The target, a bacterial nucleotidyltransferase: MNEQLEKFLKVLKILLKKLDGIDFALLGTFNLSLQGIEIIPGDLDLLTDDEGIEKISQIFKSTVAKEKEVGYKETQFQIEGIEVHVVSNKKNSLRPQNFKKHLVWIEKEGLKIPCMSLESELSFYQQAGREKDRGKVRLIQERLQKLK

The starting antibody Fv: VH: DVQLQESGPSLVKPSQTLSLTCSVTGDSITIGYWSWIRKFPGNRLEYMGYVNYKGNTKYNPSLKSRISITRDTSKNQYYLDLNSVTTEDTATYYCANFLLDYWGQGTLVTVSA VL: DIVLTQSPATLSVTPGNSVSLSCRASQSLTLIVHWYQQKSHESPRLLIKYVFDLESGIPSRFSGSGSGTDFTLSINSVETEDFGMYFCQQSYWGIATFGGGTKLEIK

Predicted starting complex, target first:
């Protein structure tokens, strides 16, 4: 098992326990990695709603701010040296507002992990149109083609 | 709630510049992306472009170099300038946020001699 | 550029009947297709985001479907308030494009 993957799974186990009763989903590079894309995770990224981000910020004593590019709420903190970045899915977001309709459940090392679908991840990157994400768009498209 | 309101002249002569203002309340234009869209007679919609929180713009290539979108963050307003208009630019002009879930009421601009 | 072709251009229907409005894309899209209604003298109103996701406050008789190049807005049991223009829209790479629209009118 990749050493980086083991670190992220350990942090995710902590999060699953501490966030019990809060609706959230994994997104970003770790989500892509869990769904079979060869990519090195940077941060541990979570998607939630406005109620969830306020609860998470209280648990971890972190500050909620508005993200400047799209304007969703965000907070961040560290667990065992891993940066955890949480975003709220709200109006003016490039992600589906009812994110729970776009979940897939991934089982890994005894954990049931709520993850955003690769289709929803692709839709985000395609709409954002950022040059830095062209590689991710290609990798997700290739993965989706293999899964057909 | 976010509200957007267009303002500007309703009549512009050919070859002039069409200039419109969008006033935004309920959110700051220093966050996100802010768009202009127009609807032609015959019900065709055209996305014109946006200005974002940094003041960067992206324009529909069909408008070439005729379009300019600018902003004044102190007034929470952003602007459309469309140069060298013709009668084909007669349309209802809307401002809207990035994903187009908030729209202004629209303003009809007629280009006529 | 991505071209969206809506059909039919005009659809005449008796209230109570169901209809489907077609949107065909010039290339394969994922979830980035959205649907709007526009009634006379009103601004466009978002109905459905991301192919399937009904906006808050939109009646459940509206639904979206599709994948690849073919997308559909369905209205189950059309009501008199539903008459007007319907547009599909794609949001690829920051510049939106709209379909040409379908006019839904009373038969």
């Amino acid at each position: 098992m990749n050493e980086q993957l083991e670190k992220f799974l350990k942090v995710l186990k902590i999060l699953l326990k501490k966030l019990d009763g809060i609706d959230f989903a994994l997104l970003g590079t770790f989500n892509l990695s869990l769904q079979g894309i060869e990519i090195i995770p940077g941060d541990l990224d979570l998607l939630t709603d406005d109620e969830g981000i306020e609860k998470i910020s209280q648990i971890f004593k972190s500050t909620v701010a508005k993200e400047k590019e799209v304007g969703y709420k965000e907070t961040q903190f560290q667990i065992e040296g891993i940066e955890v970045h949480v975003v709220s899915n709200k109006k003016n977001s490039l992600r589906p507002q009812n994110f729970k309709k776009h979940l897939v459940w991934i089982e890994k090392e005894g954990l049931k992990i709520p993850c955003m679908s690769l289709e929803s991840e692709l839709s985000f990157y395609q709409q954002a149109g950022r040059e830095k994400d062209r590689g991710k768009v290609r990798l997700i498209q290739e993965r989706l083609q293999k899964l057909k | 709630d976010v509200q957007l309101q267009e303002s500007g002249p309703s009549l512009v002569k050919p070859s002039q510049t069409l200039s419109l203002t969008c006033s935004v309340t309920g959110d700051s234009i220093t966050i996100g992306y802010w768009s202009w869209i127009r609807k032609f007679p015959g019900n065709r919609l055209e996305y014109m472009g946006y200005v974002n929180y940094k003041g960067n713009t992206k324009y529909n290539p069909s408008l070439k170099s005729r379009i300019s979108i600018t902003r004044d963050t102190s007034k929470n307003q952003y602007y459309l300038d469309l140069n060298s208009v013709t009668t084909e630019d007669t349309a209802t002009y809307y401002c809207a946020n990035f994903l187009l879930d908030y729209w202004g009421q629209g303003t009809l601009v007629t280009v006529s001699a | 550029d991505i071209v969206l072709t809506q059909s039919p251009a005009t659809l005449s229907v008796t209230p109570g009947n169901s209809v489907s409005l077609s949107c065909r894309a010039s290339q394969s899209l994922t979830l980035i297709v959205h649907w709007y209604q526009q009634k006379s003298h009103e601004s466009p109103r978002l109905l459905i985001k991301y192919v399937f996701d009904l906006e808050s406050g939109i009646p459940s008789r509206f639904s979206g479907s599709g994948s690849g190049t073919d997308f559909t807005l369905s209205i189950n049991s059309v009501e008199t308030e539903d008459f007007g223009m319907y547009f599909c829209q794609q949001s690829y790479w920051g510049i939106a494009t709209f379909g040409g629209g379908t006019k839904l009118e009373i038969k």

Numbering is sequential along each chain. Antibody residues carry VH or VL, and unprefixed residues belong to the target. Every structure and outcome here came from a model's prediction, not from an experiment.

At the site, the VL loops lay against a helical stretch from Glu119 to Gln127 and against His102. CDR-H3 met the loop from Lys91 to Leu94, while CDR-H2 reached Lys68 and Glu69. The starting design served as the initial running best.

The first variant combined VH Asp27Glu, at a position with no steady target contact, and VL Ile32Leu, where isoleucine had rested against Ser123 and Gln127. It ranked worse. The model could not place it reliably, so its contacts were unknown, but leucine's different branching may have fitted the helix less well.

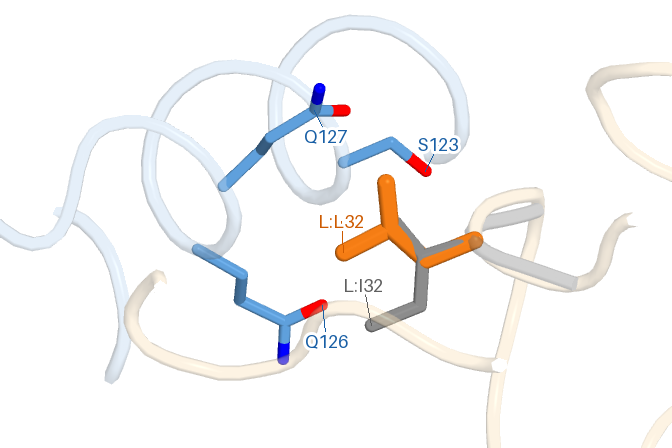
VL Ile32Leu, with the old side chain in gray, the new one in orange, and target Ser123, Gln126 and Gln127 in blue. In every panel, a dashed line is a polar contact in that particular model; the text counts only contacts that most of the models share.

VL Tyr50Phe and VL Ser91Asp changed residues that both hydrogen-bonded to Gln127, with the tyrosine also lying against Arg95 and Pro96. The predicted effect was probably negative. No dependable structure emerged; either the missing tyrosine hydroxyl or the added charge could have disturbed the bonding to Gln127.

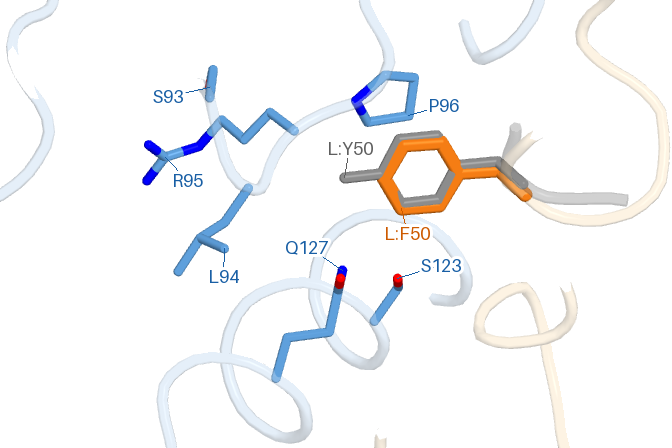
VL Tyr50Phe beside target Arg95, Pro96 and Gln127.

Next, VL Ile32Val altered the contact with Ser123 and Gln127, and VL Tyr92Gly replaced a ring that leaned on Gln126. This variant ranked far worse, and its placement was uncertain. Both mutations removed bulk, which may have left the helix poorly covered.

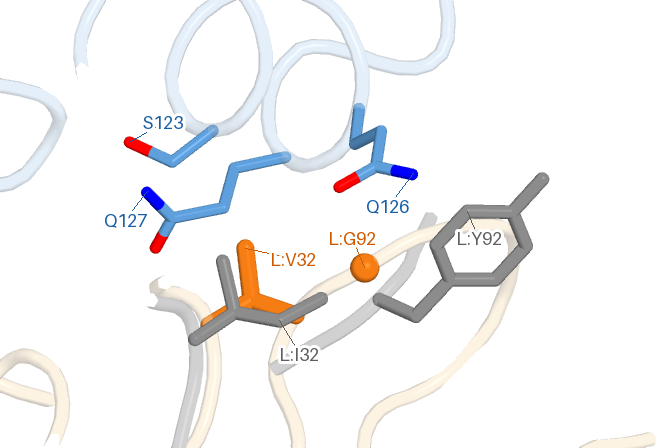
VL Ile32Val and VL Tyr92Gly with target Ser123, Gln126 and Gln127.

VH Gly32Ser came with VH Leu99Thr. The glycine had grazed Lys68, Glu69 and Val70, and the leucine had sat against Ser93 and Leu94. The ranking was essentially unchanged, and neither mutation was kept. The serine hydrogen-bonded to the backbones of Lys68 and Val70, the threonine bonded to Asn92, and VH Asp101 gained contact with Lys91. New hydrogen bonds must repay the cost of displacing water, and these may only have offset the lost leucine packing.

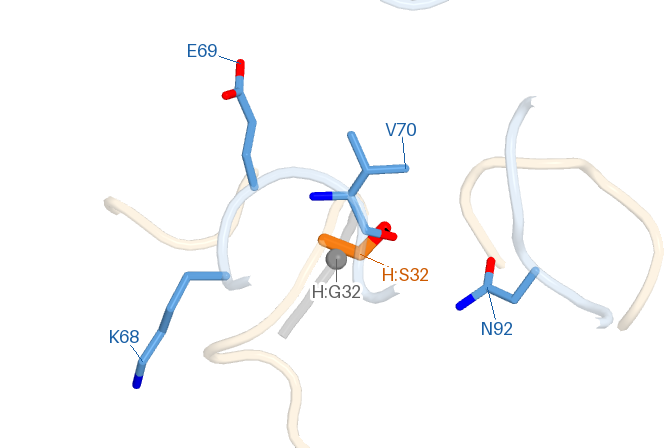
VH Gly32Ser near target Lys68, Glu69 and Val70.

VH Ile31Ser changed a residue that brushed Lys66, Lys68, Val70 and Gly71, while VL Tyr92Asp replaced the ring on Gln126. The predicted effect was strongly negative. There was no trustworthy complex to inspect, though trading large side chains for small polar ones plausibly cost packing.

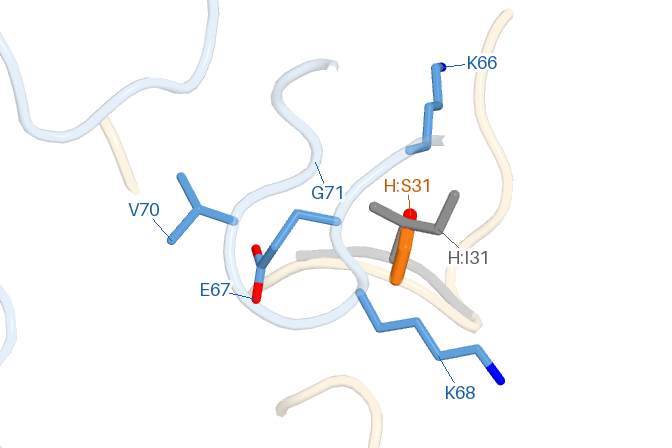
VH Ile31Ser, overlaid on the earlier design's pose, with target Lys66, Lys68, Val70 and Gly71.

VL Tyr50Ile replaced the tyrosine spanning Arg95, Pro96 and Gln127, and VL Gly94Asn replaced a glycine just within reach of Gln127. The pair ranked far worse and could not be positioned with confidence. Isoleucine offers neither a flat ring nor a hydroxyl, a possible cause, although the asparagine may also have contributed.

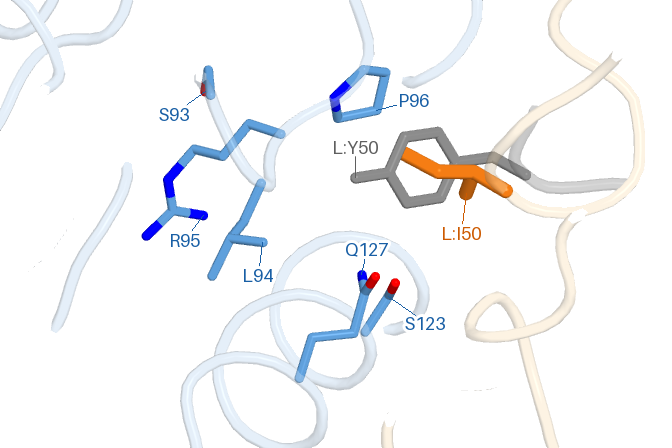
VL Tyr50Ile facing target Arg95, Pro96 and Gln127.

In the variant with VH Tyr102Arg and VL Ser91Thr, the old tyrosine had hydrogen-bonded to Lys91 and the serine to Gln127. The modelled interaction got weaker. Its geometry stayed unresolved, but arginine might have repelled Lys91, or threonine's methyl group might have crowded Gln127.

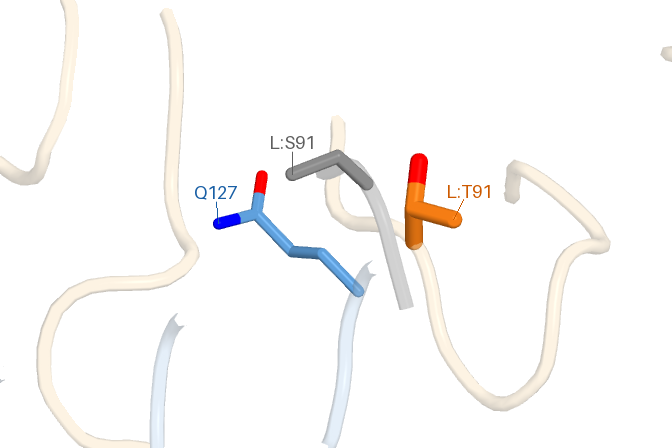
VL Ser91Thr next to target Gln127.

VL Ser91Asn and VL Gly94Ala changed the serine bonded to Gln127 and the glycine that skimmed the same residue. This variant ranked better and replaced the starting design as the running best. Asparagine preserved the hydrogen bond, and the alanine's backbone formed another with the backbone of Gln127. An amide can both donate to and accept from glutamine, and alanine may have steadied the loop, but their contributions could not be separated.

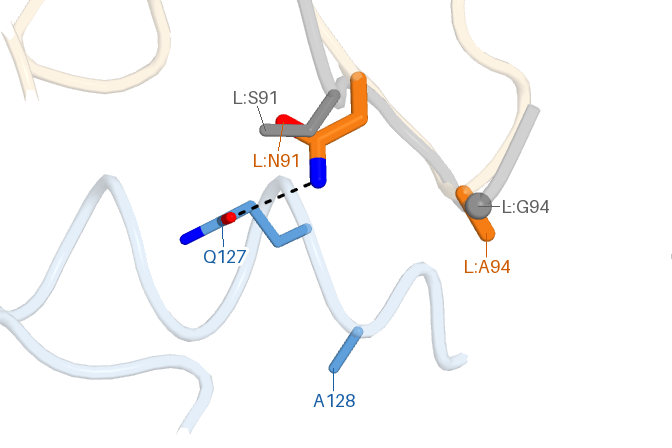
VL Ser91Asn and VL Gly94Ala with target Gln127 and Ala128.

On that background, VH Asp101Tyr changed a residue marginally touching Asn92. It came with VL Tyr50Leu, where the tyrosine now bonded to the backbones of Ser93 and Leu94 as well as to Gln127. The predicted effect was negative. The new VH tyrosine met Asn92 and VL His34 bonded to Gln127, but the leucine retained only Pro96. The gains apparently did not make up for the lost network.

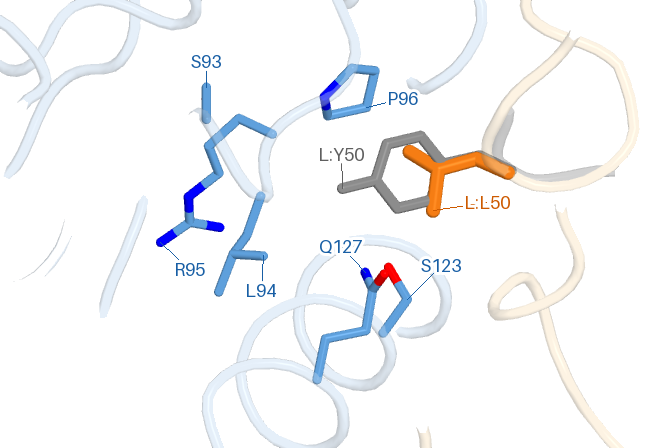
VL Tyr50Leu among target Ser93, Leu94, Pro96 and Gln127.

VL Lys49Gln altered a framework residue at the fringe of Ser93 and Gln97, while VL Tyr50Lys replaced the tyrosine linking that loop to Gln127. The result ranked far worse, with no reliable arrangement of the partners. A flexible positive side chain near Arg95 may have been a poor substitute for the ring.

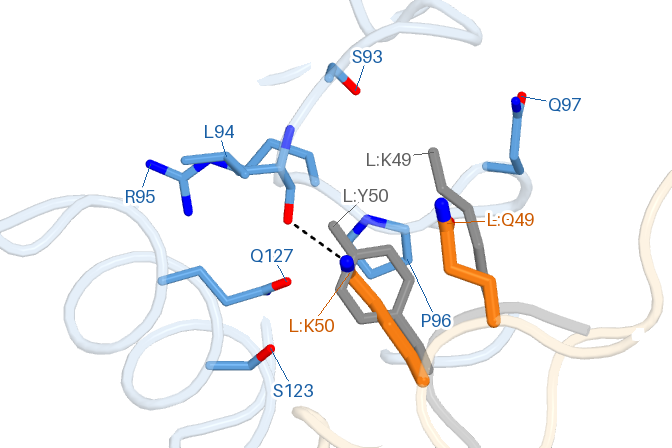
VL Tyr50Lys and VL Lys49Gln near target Ser93, Arg95, Gln97 and Gln127.

VL Leu31Ile and VL Ile32Thr changed neighbours in CDR-L1. The leucine had nestled against His102, Glu119 and Ser120, and the isoleucine against Ser123, Gln126 and Gln127. The modelled interaction got much weaker. No contacts could be read with confidence, but this surface may depend on the exact shape of those nonpolar side chains.

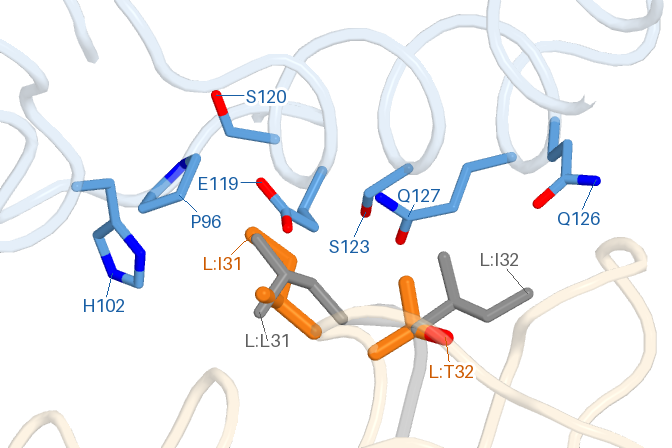
VL Leu31Ile and VL Ile32Thr against target His102, Glu119, Ser120, Ser123 and Gln127.

VH Phe98Arg replaced a ring resting on Leu94, and VL Thr30Val replaced a residue by then only loosely touching Glu119, Leu122 and Gln126. The predicted effect was positive, and both mutations entered the running best. Arginine hydrogen-bonded to the backbones of Gln127 and Ala128, and valine settled against Glu119 and Leu122, although VL Ala94 lost its backbone bond. Arginine suits exposed carbonyls at a helix end and valine suits a leucine neighbour, so either could have helped.

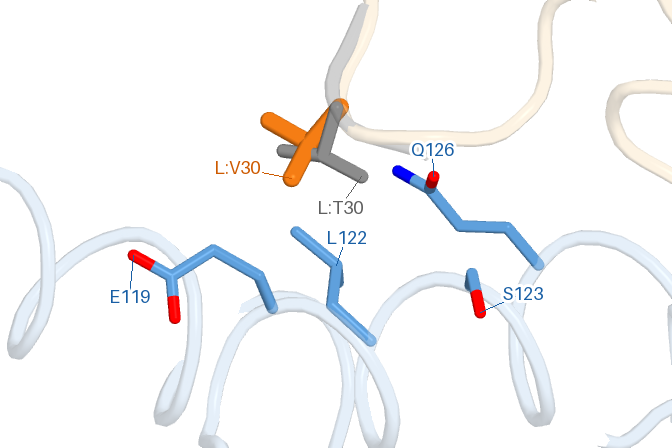
VL Thr30Val beside target Glu119 and Leu122.

VH Leu99Lys and VL Leu31His replaced leucines, the former lying along Asn92, Ser93 and Leu94 and the latter against His102, Glu119 and Ser120. This variant ranked far worse. Lysine made only glancing contacts, and histidine met Leu144 instead. VL Asp53 gained a salt bridge to Lys101, but VH Asp27 and VH Ile31 lost Lys66, and VL Val30 left Leu122. Such scattered changes suggested that the antibody had shifted without its nonpolar anchors.

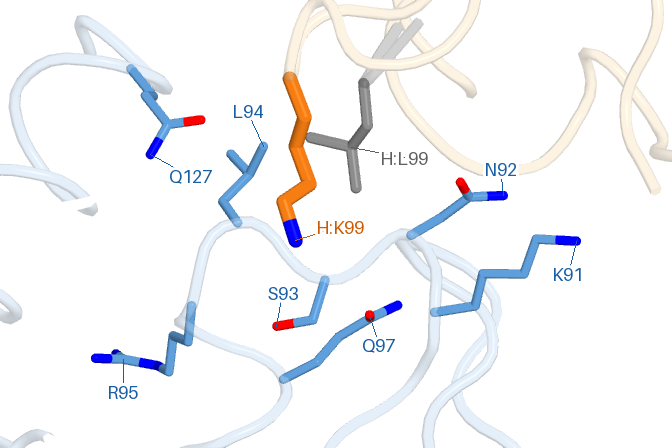
VH Leu99Lys with target Lys91, Asn92, Ser93 and Leu94.

VL Val30Pro changed the valine on Glu119 and Leu122, and VL Asn91His changed the asparagine bonded to Gln127. A strongly negative predicted effect followed, and the binding geometry was uncertain. Proline may have distorted CDR-L1, or histidine may have been too bulky beside Gln127.

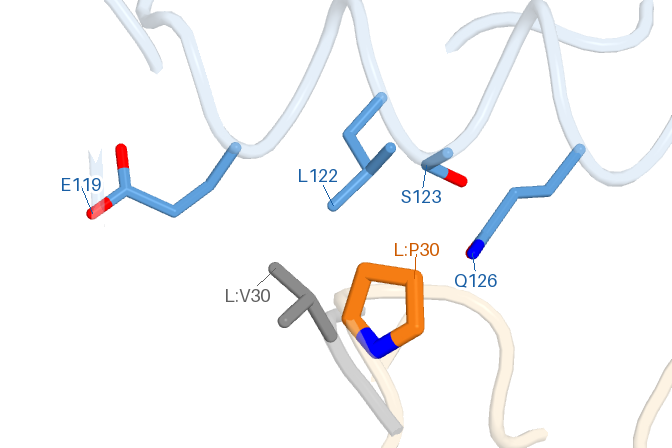
VL Val30Pro near target Glu119 and Leu122.

VH Tyr53Ser and VL Phe52Ser replaced aromatic rings, the former on Lys68 and Glu69 and the latter on His102. The modelled interaction got stronger, making this the running best. VH Ser53 still touched Glu69, the backbone of VL Ser52 bonded to Lys101, and VL Asp53 formed a salt bridge with that lysine. VH Asp27 and VH Ile31 lost their contacts with Lys66. Smaller side chains may have let CDR-L2 approach Lys101, though neither mutation was tested alone.

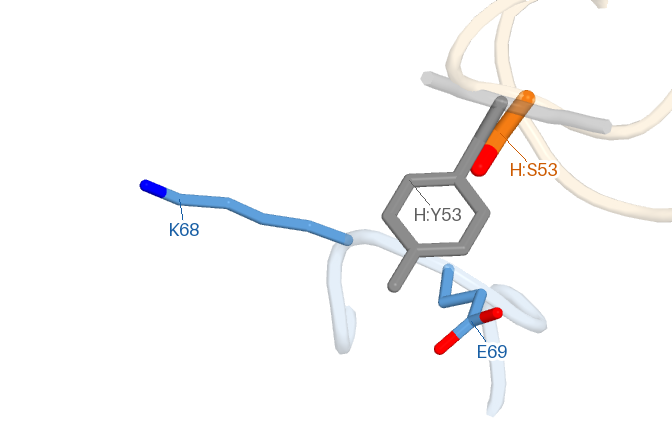
VH Tyr53Ser beside target Lys68 and Glu69.

VL Tyr50Phe was then paired with VL Tyr92Gln. The former tyrosine had bonded to Gln127 and the Leu94 backbone, and the latter had covered Gln126. The variant ranked far worse. Phenylalanine lay along Ser93 to Pro96 without those hydrogen bonds, while glutamine still touched Gln126. The missing hydroxyl at VL position 50 was a likely cause, but losing the other ring could also have mattered.

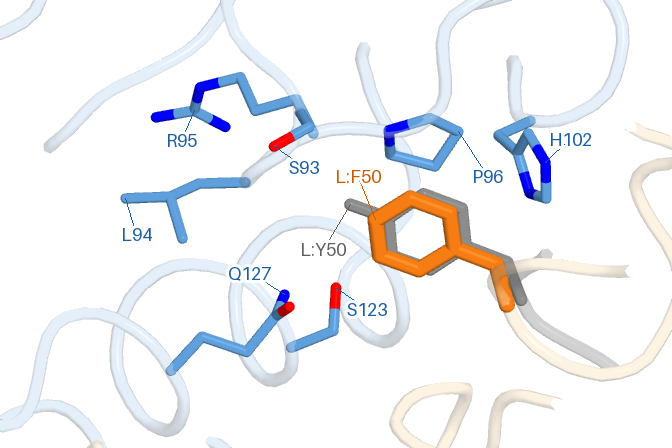
VL Tyr50Phe with target Leu94, Arg95, Pro96 and Gln127.

VH Gly32Thr changed a glycine now bonded backbone to backbone with Glu69, and VL Tyr92Val replaced the ring against Gln126. The predicted effect was strongly negative, and the running best stood. No credible complex was obtained; threonine may have strained its loop, or valine may have covered Gln126 poorly.

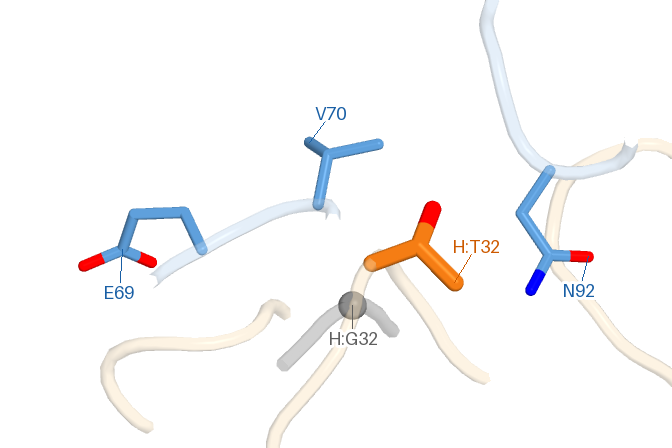
VH Gly32Thr near target Glu69, Val70 and Asn92.

The overall best design carried VH Tyr53Ser and Phe98Arg together with VL Thr30Val, Phe52Ser, Ser91Asn and Gly94Ala. It ranked far better than the start, and its interface was predicted with moderate confidence.

Its sequence: VH: DVQLQESGPSLVKPSQTLSLTCSVTGDSITIGYWSWIRKFPGNRLEYMGYVNSKGNTKYNPSLKSRISITRDTSKNQYYLDLNSVTTEDTATYYCANRLLDYWGQGTLVTVSA VL: DIVLTQSPATLSVTPGNSVSLSCRASQSLVLIVHWYQQKSHESPRLLIKYVSDLESGIPSRFSGSGSGTDFTLSINSVETEDFGMYFCQQNYWAIATFGGGTKLEIK

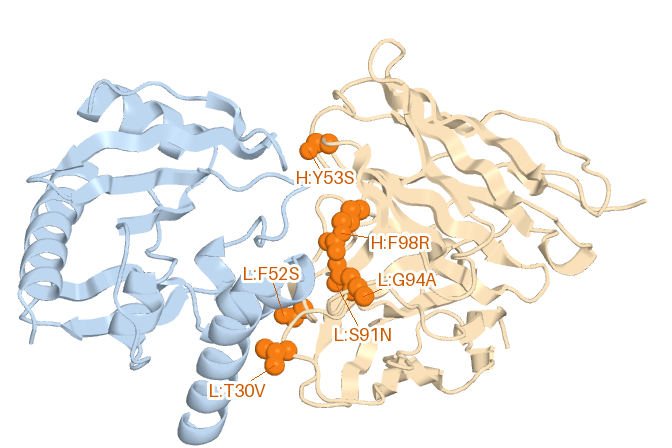
The whole final complex, with the target in pale blue, the antibody in pale orange, and side chains that differ from the start as orange spheres.

Overall, the predictions favored a binder that surrounded Gln127 with hydrogen-bonding partners: VL Tyr50, which also bridged to the Leu94 to Pro96 loop, VL Asn91, and VH Arg98 at the backbone. Around this centre they favored aliphatic side chains, with VL Val30, Leu31 and Ile32 along the helix, and aromatic ones, with VL Tyr92 and Trp93 over Gln126. VH Leu99 covered Asn92 to Leu94, though threonine was tolerated there in one pairing. Toward the edges, serines at VH 53 and VL 52 were favored together, with acidic VL Asp53 facing Lys101.

Because mutations came in pairs, these preferences remained inferences. Still, every variant that replaced VL Tyr50, Tyr92, Leu31 or Ile32 ranked worse, or in one case probably worse, so the predictions argued for keeping them. They also disfavored variants with lysine at VH 99, proline at VL 30, or aspartate, threonine or histidine at VL 91.